# Substitutions in a minibinder against a TraK domain-containing protein

A tryptophan near the C-terminal end of the target stood out at this site, offering a broad aromatic face on a helix otherwise rich in alanine and charged residues. The target was a TraK domain-containing protein from Arsenophonus nasoniae, and the binder was an 82-residue helical minibinder. All structures, and all gains, losses and neutral effects described here, were computational estimates rather than measurements.

Target sequence: MNKLLFCLSFMLISTSIRAESLTVSPHSVVRLSVSNREPNVIAVMNDRIVEANSAAGKLADKKATDSGALIFTTEETTPFSLYIETEKGFGFTVNAIPVKKSQGINVSVMNAEAKADAVAQAWEK

Starting binder sequence: DEELDIDDEDLTPDEWPMVFKRLIKRLRKLSKGDKEYRQKRKRLIKKFVIIEDIEDDKEKRRKFKKLVKKFYKLIKEIKKEQ

Predicted structure:
Amino acid sequence: MNKLLFCLSFMLISTSIRAESLTVSPHSVVRLSVSNREPNVIAVMNDRIVEANSAAGKLADKKATDSGALIFTTEETTPFSLYIETEKGFGFTVNAIPVKKSQGINVSVMNAEAKADAVAQAWEK
Amino acid sequence: DEELDIDDEDLTPDEWPMVFKRLIKRLRKLSKGDKEYRQKRKRLIKKFVIIEDIEDDKEKRRKFKKLVKKFYKLIKEIKKEQ
């Protein structure tokens, strides 16, 4: 029993990459728990984040990757709003809930309009 | 053509995409070429793609049940116009 429990713990550590997928409507608000200890990553599938705005001082650091993902840090302990806009004109607001985590989030966002258009095109051919 | 009741059929979330696809194709056949109904079909598809991301199975089922009811309401509307 103890050996099986140790093996499960090892497997959990080995698979600790946390990637989440969200479908988000344009102009909507989504709640996300974000680390206030480590960098957080938000990307938009098949798009590039070109703008990430919050009230002054809420983001301690922010930068974009070559693939158009947003990497940011925060020292906040209370919720704050982060507006994201993409190159293709998709915009949404993150209601960020800071938490003490040793690992930042890694979230992939899909535009609900783009997903619905792809589904409709595939089903109505 | 019986109206589907998800609770009576004990359908699982894995089965809902196929059911929804059949309902959409039925709406398309009944309203082919109508721009207004094409927009209504797209709106229903947008709702479905959001429902698929719901983690709570109870909430997911409740919202899908409402979506299916909207489909049958729209089918009845189209048939009334014919």
């Amino acid at each position: 029993m103890n050996k099986l429990l140790f093996c499960l713990s090892f497997m959990l550590i080995s698979t600790s990459i946390r990637a989440e997928s969200l479908t988000v409507s344009p102009h909507s608000v989504v709640r996300l728990s974000v680390s206030n200890r480590e960098p957080n990553v938000i990307a938009v599938m098949n798009d590039r984040i070109v703008e990430a705005n919050s009230a002054a001082g809420k983001l301690a650091d922010k930068k974009a990757t070559d693939s158009g993902a947003l990497i940011f840090t925060t020292e906040e302990t209370t919720p704050f709003s982060l507006y994201i806009e993409t190159e293709k004109g998709f915009g949404f607001t993150v209601n960020a809930i800071p938490v003490k985590k040793s690992q930042g989030i890694n979230v992939s966002v899909m535009n609900a309009e783009a997903k619905a258009d792809a589904v409709a095109q595939a089903w109505e051919k | 053509d019986e109206e589907l009741d998800i609770d009576d059929e004990d359908l699982t979330p894995d089965e809902w995409p196929m059911v929804f696809k059949r309902l959409i194709k039925r709406l398309r056949k009944l309203s082919k070429g109508d721009k207004e109904y094409r927009q209504k079909r797209k709106r229903l598809i947008k709702k479905f793609v959001i429902i698929e991301d719901i983690e709570d199975d109870k909430e997911k089922r409740r919202k899908f049940k409402k979506l299916v009811k909207k489909f049958y309401k729209l089918i009845k509307e189209i048939k009334k116009e014919q």

The binder's first helix placed F20, K21 and I24 against target W123, and R28 against target E124. Its second helix ran along target residues A112 to E124 and reached a neighbouring strand at T23. Each trial made substitutions in the parent sequence, meaning the best design up to that point.

## Trial 1: R28H, R41K and K46V

Binder R28 hydrogen-bonded to the backbone of target E124, R41 formed a salt bridge with E124, and K46 lay against target A116 and paired with E113. When these substitutions were introduced, predicted binding improved greatly, and the variant became the parent sequence.

H28 rested on E124, K41 kept the salt bridge, and V46 covered E113 and A116 without one. Binder F48 also reached target W123. Compact valine may have suited the alanine surface, but no substitution could be credited individually.

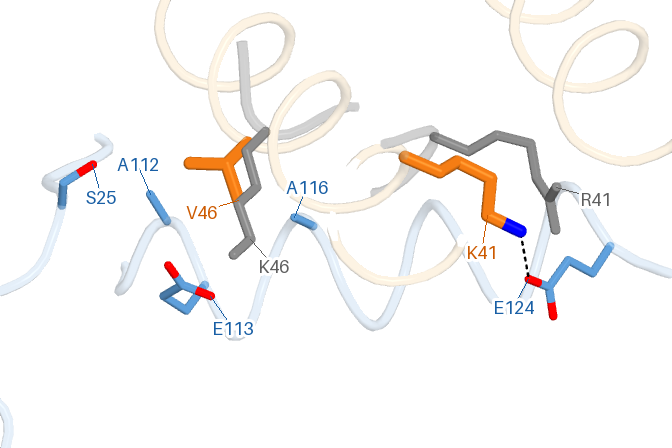
K46V and R41K near target E113, A116 and E124, with old side chains in gray, new ones in orange and target residues in blue. Each close-up shows one of several predicted models, with close polar atoms joined by dashes; the text counts only contacts that most of the models share.

## Trial 2: K21H and I45T

Binder K21 lay on target W123, while I45 covered target A116, V119 and A120. With both substitutions applied, predicted binding was reduced.

H21 still touched W123, but T45 reached only A116, and binder F48 left W123. Smaller, polar threonine probably covered this nonpolar patch poorly, although K21H may have contributed.

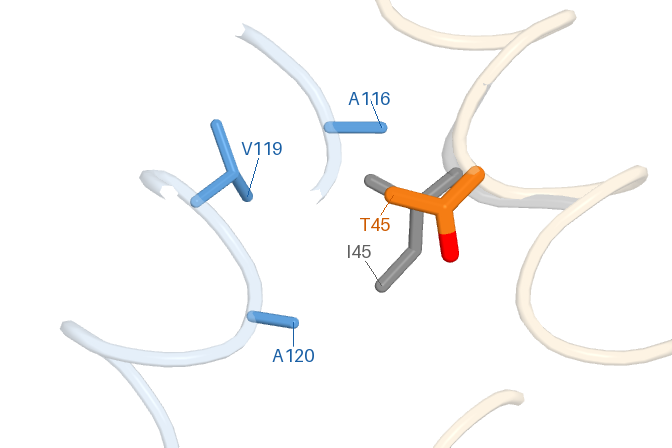
I45T beside target A116, V119 and A120.

## Trial 3: K21Y and K41F

Binder K21 touched target W123, and K41 paired with target E124. Together, the two aromatic substitutions were predicted to disfavor binding.

Y21 remained on W123, whereas F41 had no stable partner. Either the lost charge pair or the ring at position 21 could have been responsible.

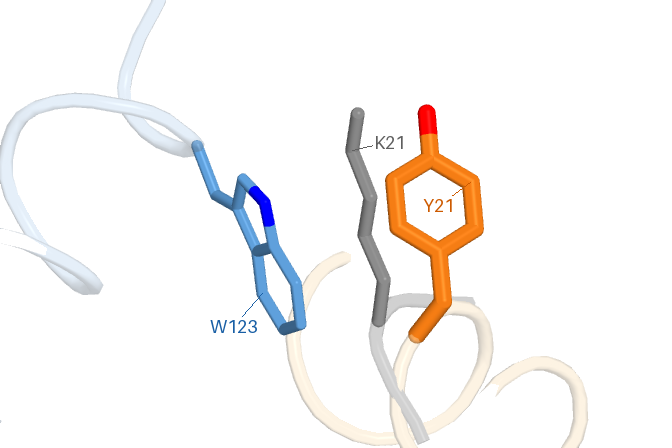
K21Y beside target W123.

## Trial 4: V49F and D53L

Binder V49 sat against target K115, and D53 hydrogen-bonded to target T23, including its backbone. After these substitutions, the computed affinity was far lower.

The binder could not be placed reliably. Phenylalanine may have crowded the target helix, and leucine's side chain could not form aspartate's hydrogen bonds.

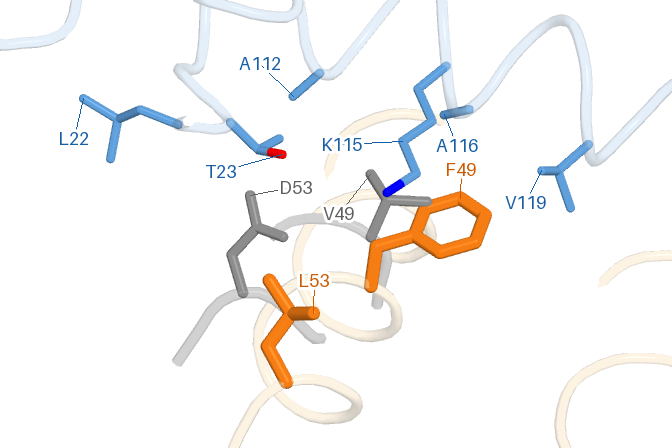
V49F and D53L near target T23, A112, K115 and V119.

## Trial 5: K21W and V49Q

Binder K21 contacted target W123, and V49 contacted target K115. This pair of changes sharply decreased the binder's predicted affinity.

No convincing binding mode emerged. A bulky ring at 21 or a longer, polar side chain at 49 might each have disturbed the fit.

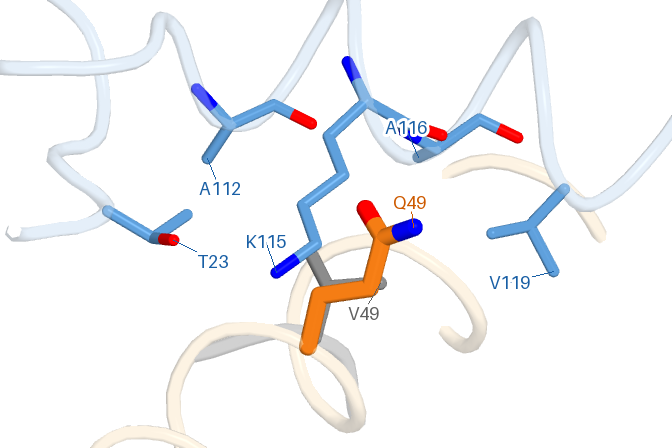
V49Q, laid onto the earlier design's pose, near target A112, K115 and A116.

## Trial 6: P17E, V46T and V49S

Binder P17 only grazed target W123, V46 lay on target E113 and A116, and V49 met target K115. For this variant, the modelled affinity declined steeply.

The binder's position became uncertain. Putting hydroxyl groups in place of both valines plausibly weakened the nonpolar face of the second helix, though P17E was not tested separately.

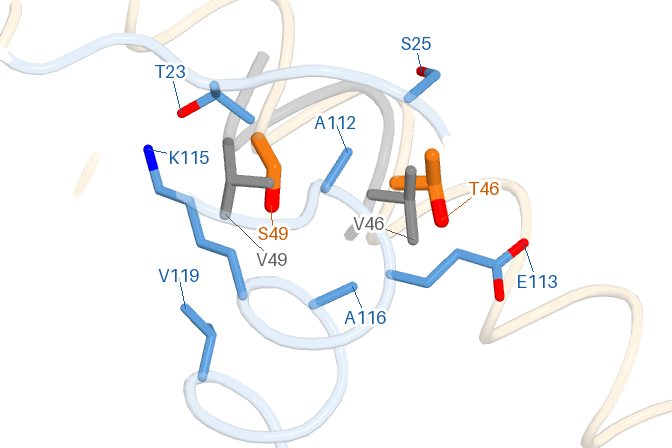
V49S and V46T near target A112, E113, K115 and A116.

## Trial 7: I24V

Binder I24 rested against target W123. When valine was introduced, predicted binding improved, and I24V was carried into the parent sequence.

V24 touched both W123 and E124 of the target, binder K25 joined in on W123, and H28 gained a hydrogen bond to E124. Removing one carbon apparently let the first helix settle closer.

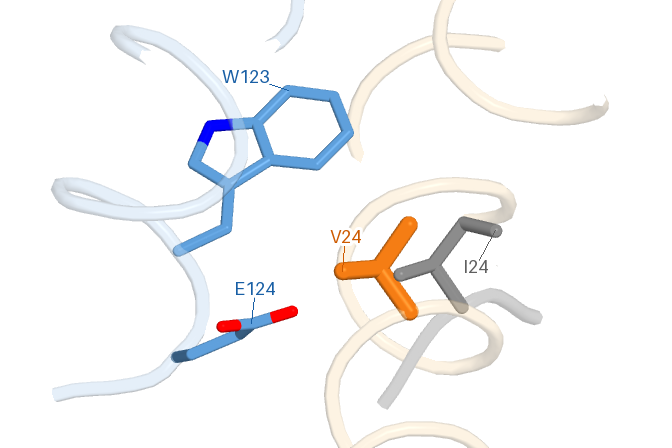
I24V beside target W123 and E124.

## Trial 8: V49P

In the new parent sequence, V49 touched target A112 and K115. With V49P applied, binding was expected to be greatly reduced.

No dependable complex was obtained. Proline lacks the backbone hydrogen that a helix needs, so it probably distorted the binder here.

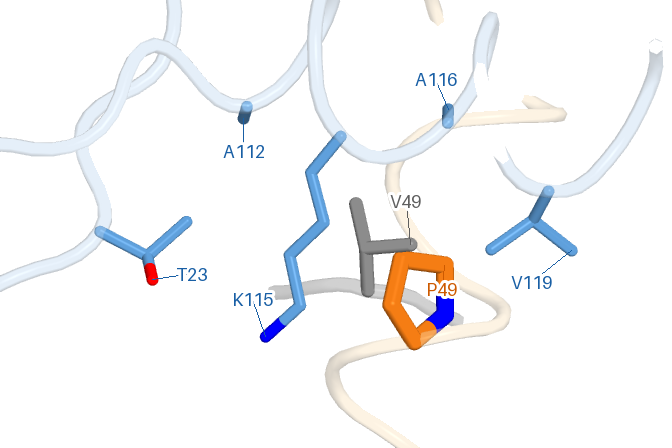
V49P near target A112, K115 and A116.

## Trial 9: K41S and D57E

Binder K41 formed a salt bridge with target E124, while D57, in the third helix, had no lasting target contact. These substitutions had an essentially neutral influence on predicted binding and were not kept.

Neither new residue engaged the target steadily. Binder V24 and H28 no longer nestled against E124, and K25 left target W123. Those contacts and the salt bridge seemed dispensable.

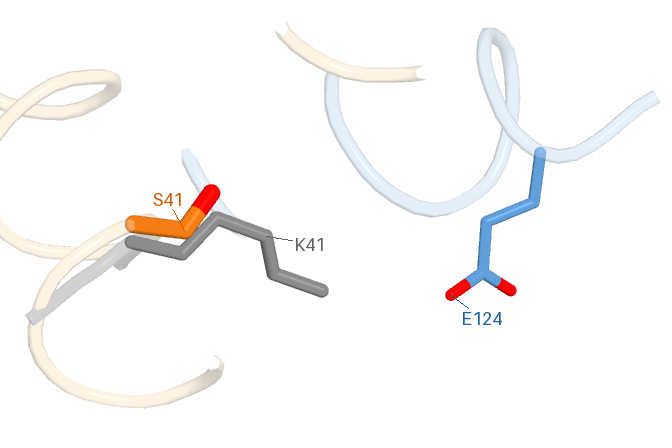
K41S near target E124.

## Trial 10: K41H

This substitution altered only binder K41, the salt-bridge partner of target E124. After K41H, the computed affinity was about the same, and the parent sequence stayed unchanged.

H41 found no regular partner, while binder V24 left E124 and K25 left target W123. The charge pair evidently added little, perhaps because water competed for it.

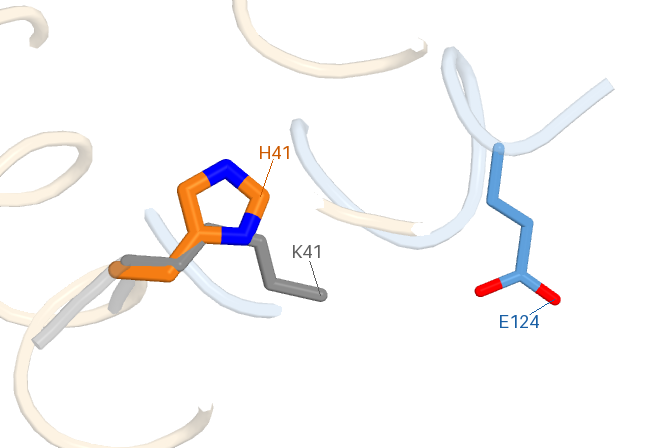
K41H near target E124.

## Trial 11: K21L

Binder K21 lay against target W123. The change to leucine greatly decreased the predicted affinity.

L21 still touched W123, but binder H28 lost its hydrogen bond to target E124, V24 left E124, and K25 left W123. The last two losses had also occurred in neutral trials, so the contacts explained the drop only partly. Lysine's long, unbranched chain and positive tip may have suited the aromatic ring better than other side chains did.

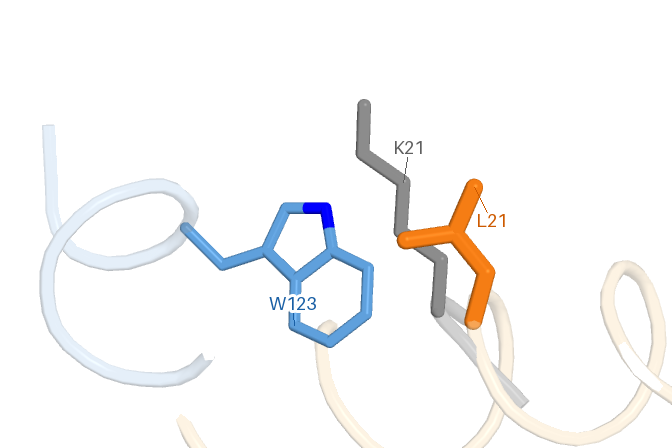
K21L beside target W123.

## Trial 12: H28A, D53H and E55Q

Binder H28 hydrogen-bonded to target E124, and D53 bonded to target T23 while pairing with K115. Binder E55, in a loop, had no consistent contact. For this variant, predicted affinity declined sharply.

The binding mode was unresolved. Altering polar contacts at both ends of the interface was a likely cause, but the individual costs remained unknown.

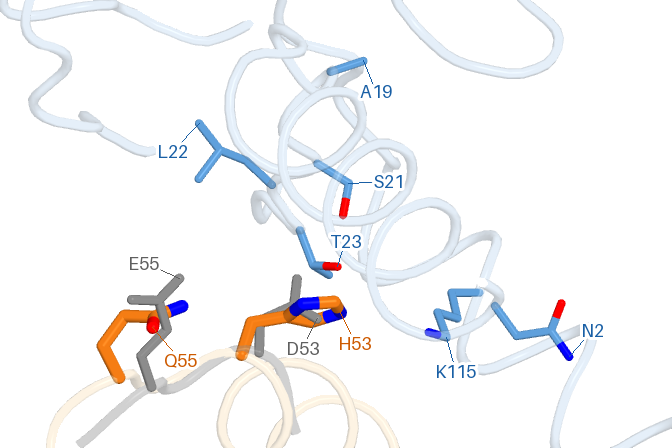
D53H and E55Q near target L22, T23 and K115.

## Trial 13: D53E

Binder D53 made hydrogen bonds to target T23 and a salt bridge to K115. When glutamate was introduced, modelled binding held roughly steady, and aspartate was retained.

E53 kept the salt bridge and leaned on T23 without the hydrogen bonds. Negative charge may therefore have mattered more than exact bonding geometry, consistent with the losses in variants carrying leucine or histidine here.

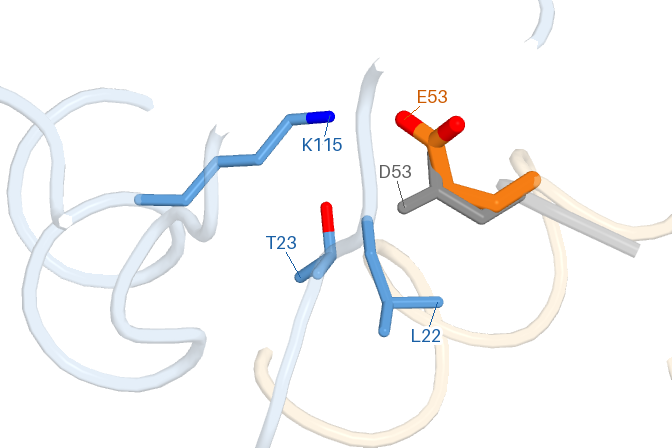
D53E beside target L22, T23 and K115.

## Trial 14: F20Y, K42L and V49M

Binder F20 touched target W123, K42 paired with target D117, and V49 lay on target A112 and K115. With these substitutions applied, predicted binding was much reduced.

Y20 stayed on W123, L42 touched A116 and D117, and M49 met K115 and A116. Binder R38 took over the pairing with D117, V46 moved from A116 to A112, L-shaped or not, the neighbouring contacts also changed: binder I50 left A112, and D53 lost its bond to the target T23 backbone. The second helix seemed displaced, possibly by the longer methionine.

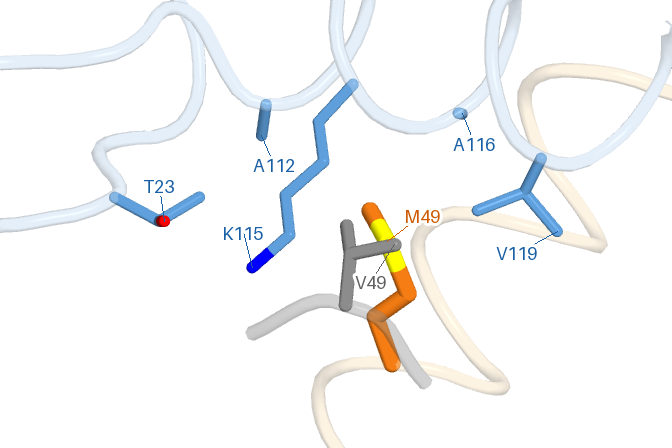
V49M near target A112, K115 and A116.

## Trial 15: H28K

Binder H28 rested on target E124 and hydrogen-bonded to it. Lysine at this position was predicted to disfavor binding.

K28 formed a salt bridge with E124, while binder V24 left E124 and K25 left target W123. A flexible charged chain apparently could not replace the compact, hydrogen-bonding ring.

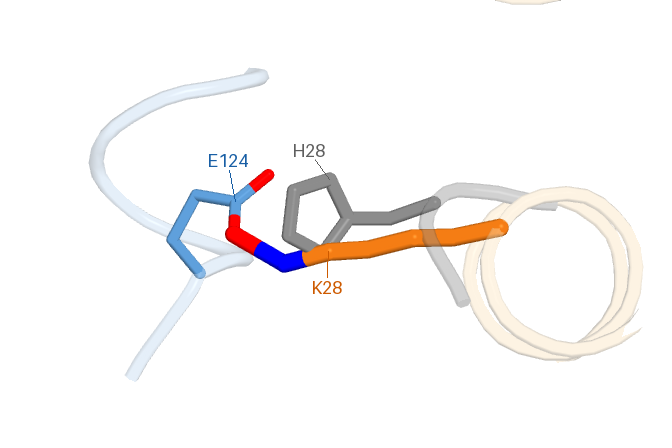
H28K beside target E124.

## Trial 16: H28Y

Here a larger ring replaced binder H28, the hydrogen-bond partner of target E124. After H28Y, the expected affinity was lower.

Y28 touched E124 without a hydrogen bond, and binder V24 and K41 both lost hold of it. As with lysine, the side chain may have been too long for histidine's close fit.

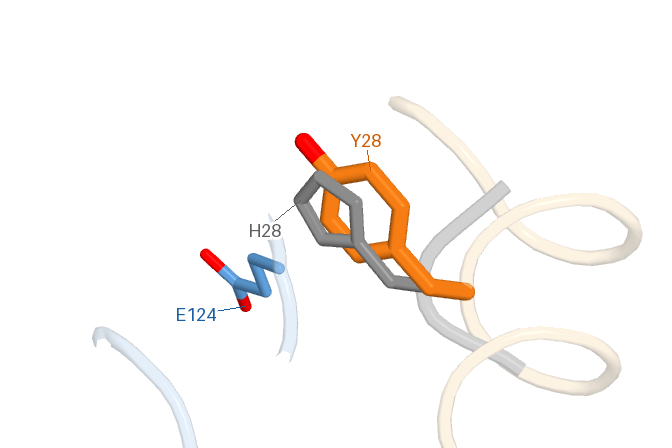
H28Y beside target E124.

## Trial 17: R26I and I50L

Binder R26 had no persistent target contact, and I50 touched target A112. These changes increased the predicted affinity, and both entered the parent sequence.

I26 likewise stayed clear of the target, while L50 spanned target A112 and T23. Leucine's different branching probably helped it bridge helix and strand, though an indirect effect of R26I could not be excluded.

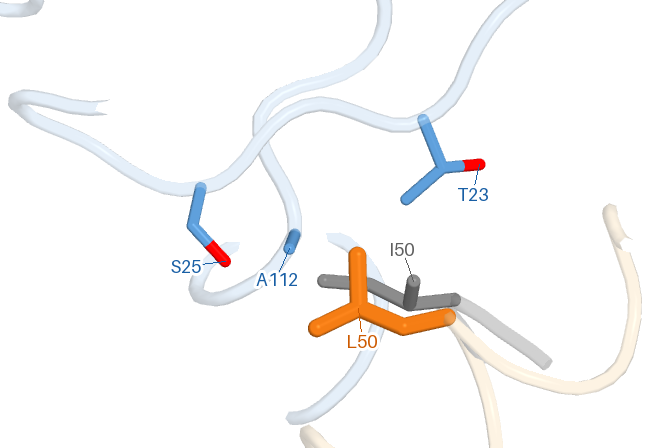
I50L near target T23, S25 and A112.

## Trial 18: F20V, K21M and F48G

Binder F20, K21 and F48 all lay against target W123. For this variant, the computed affinity declined heavily.

No reliable arrangement was found. Removing both phenylalanine rings likely stripped much of the tryptophan's cover, while glycine may have loosened the helix and methionine lacked lysine's charge.

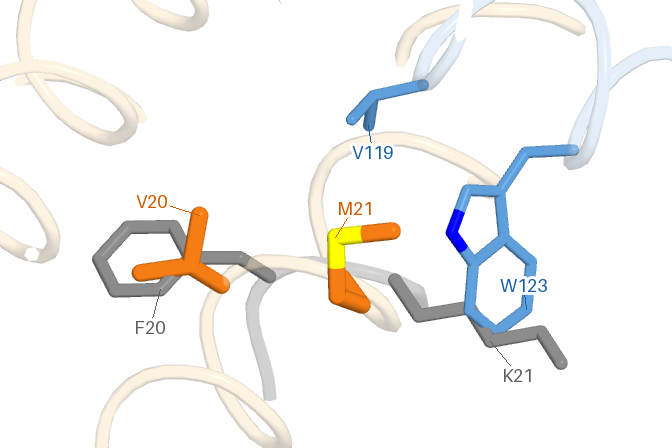
K21M and F20V near target V119 and W123.

## Trial 19: V49W

Binder V49 fitted against target A112 and K115. When tryptophan was introduced, predicted binding declined severely.

The binder had no well-defined placement. The large ring probably exceeded the space available, in keeping with a position closely matched to valine.

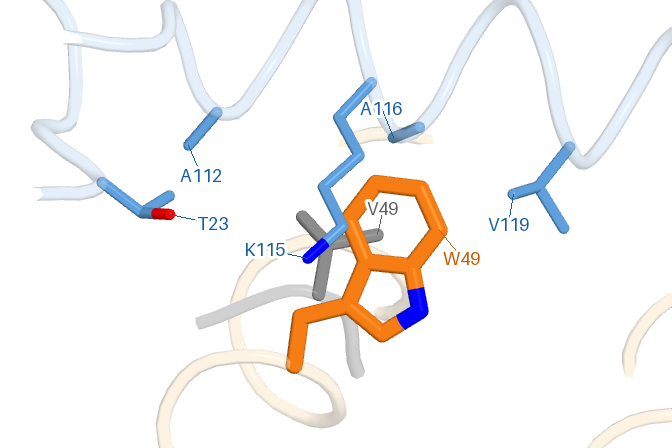
V49W near target A112, K115 and V119.

## The resulting design

The best design came from trial 17 and carried I24V, R26I, R28H, R41K, K46V and I50L. Its modelled interface was confident, and it was predicted to bind far better than the starting design.

Final binder sequence: DEELDIDDEDLTPDEWPMVFKRLVKILHKLSKGDKEYRQKKKRLIVKFVLIEDIEDDKEKRRKFKKLVKKFYKLIKEIKKEQ

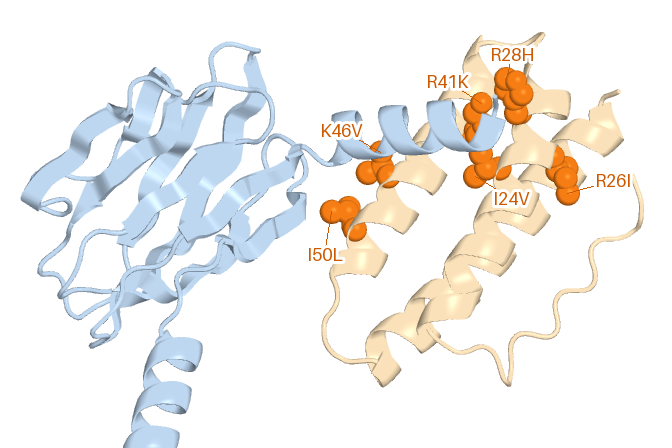
The final complex, with the target in pale blue, the binder in pale orange and side chains that differ from the start as orange spheres.

## What the target wants from a binder

Around target W123, the predictions favored binder F20 and F48, a lysine at 21 and a compact valine at 24. Every variant replacing K21 fared worse, although only leucine was tested alone. Beside target E124, they preferred histidine at binder position 28 over lysine or tyrosine, while the salt bridge from position 41 appeared optional.

Along the target's alanine-rich helix face, they favored modest aliphatic side chains: binder I45, V46, V49 and L50. Position 49 looked especially restrictive, since proline and tryptophan each caused large losses alone, as did every combination that replaced valine. Near target T23 and K115, either acidic residue served at binder position 53.

Overall, the predictions favored close nonpolar fit over added salt bridges, and argued against putting bulky, polar or helix-breaking residues into the aliphatic face of the second helix.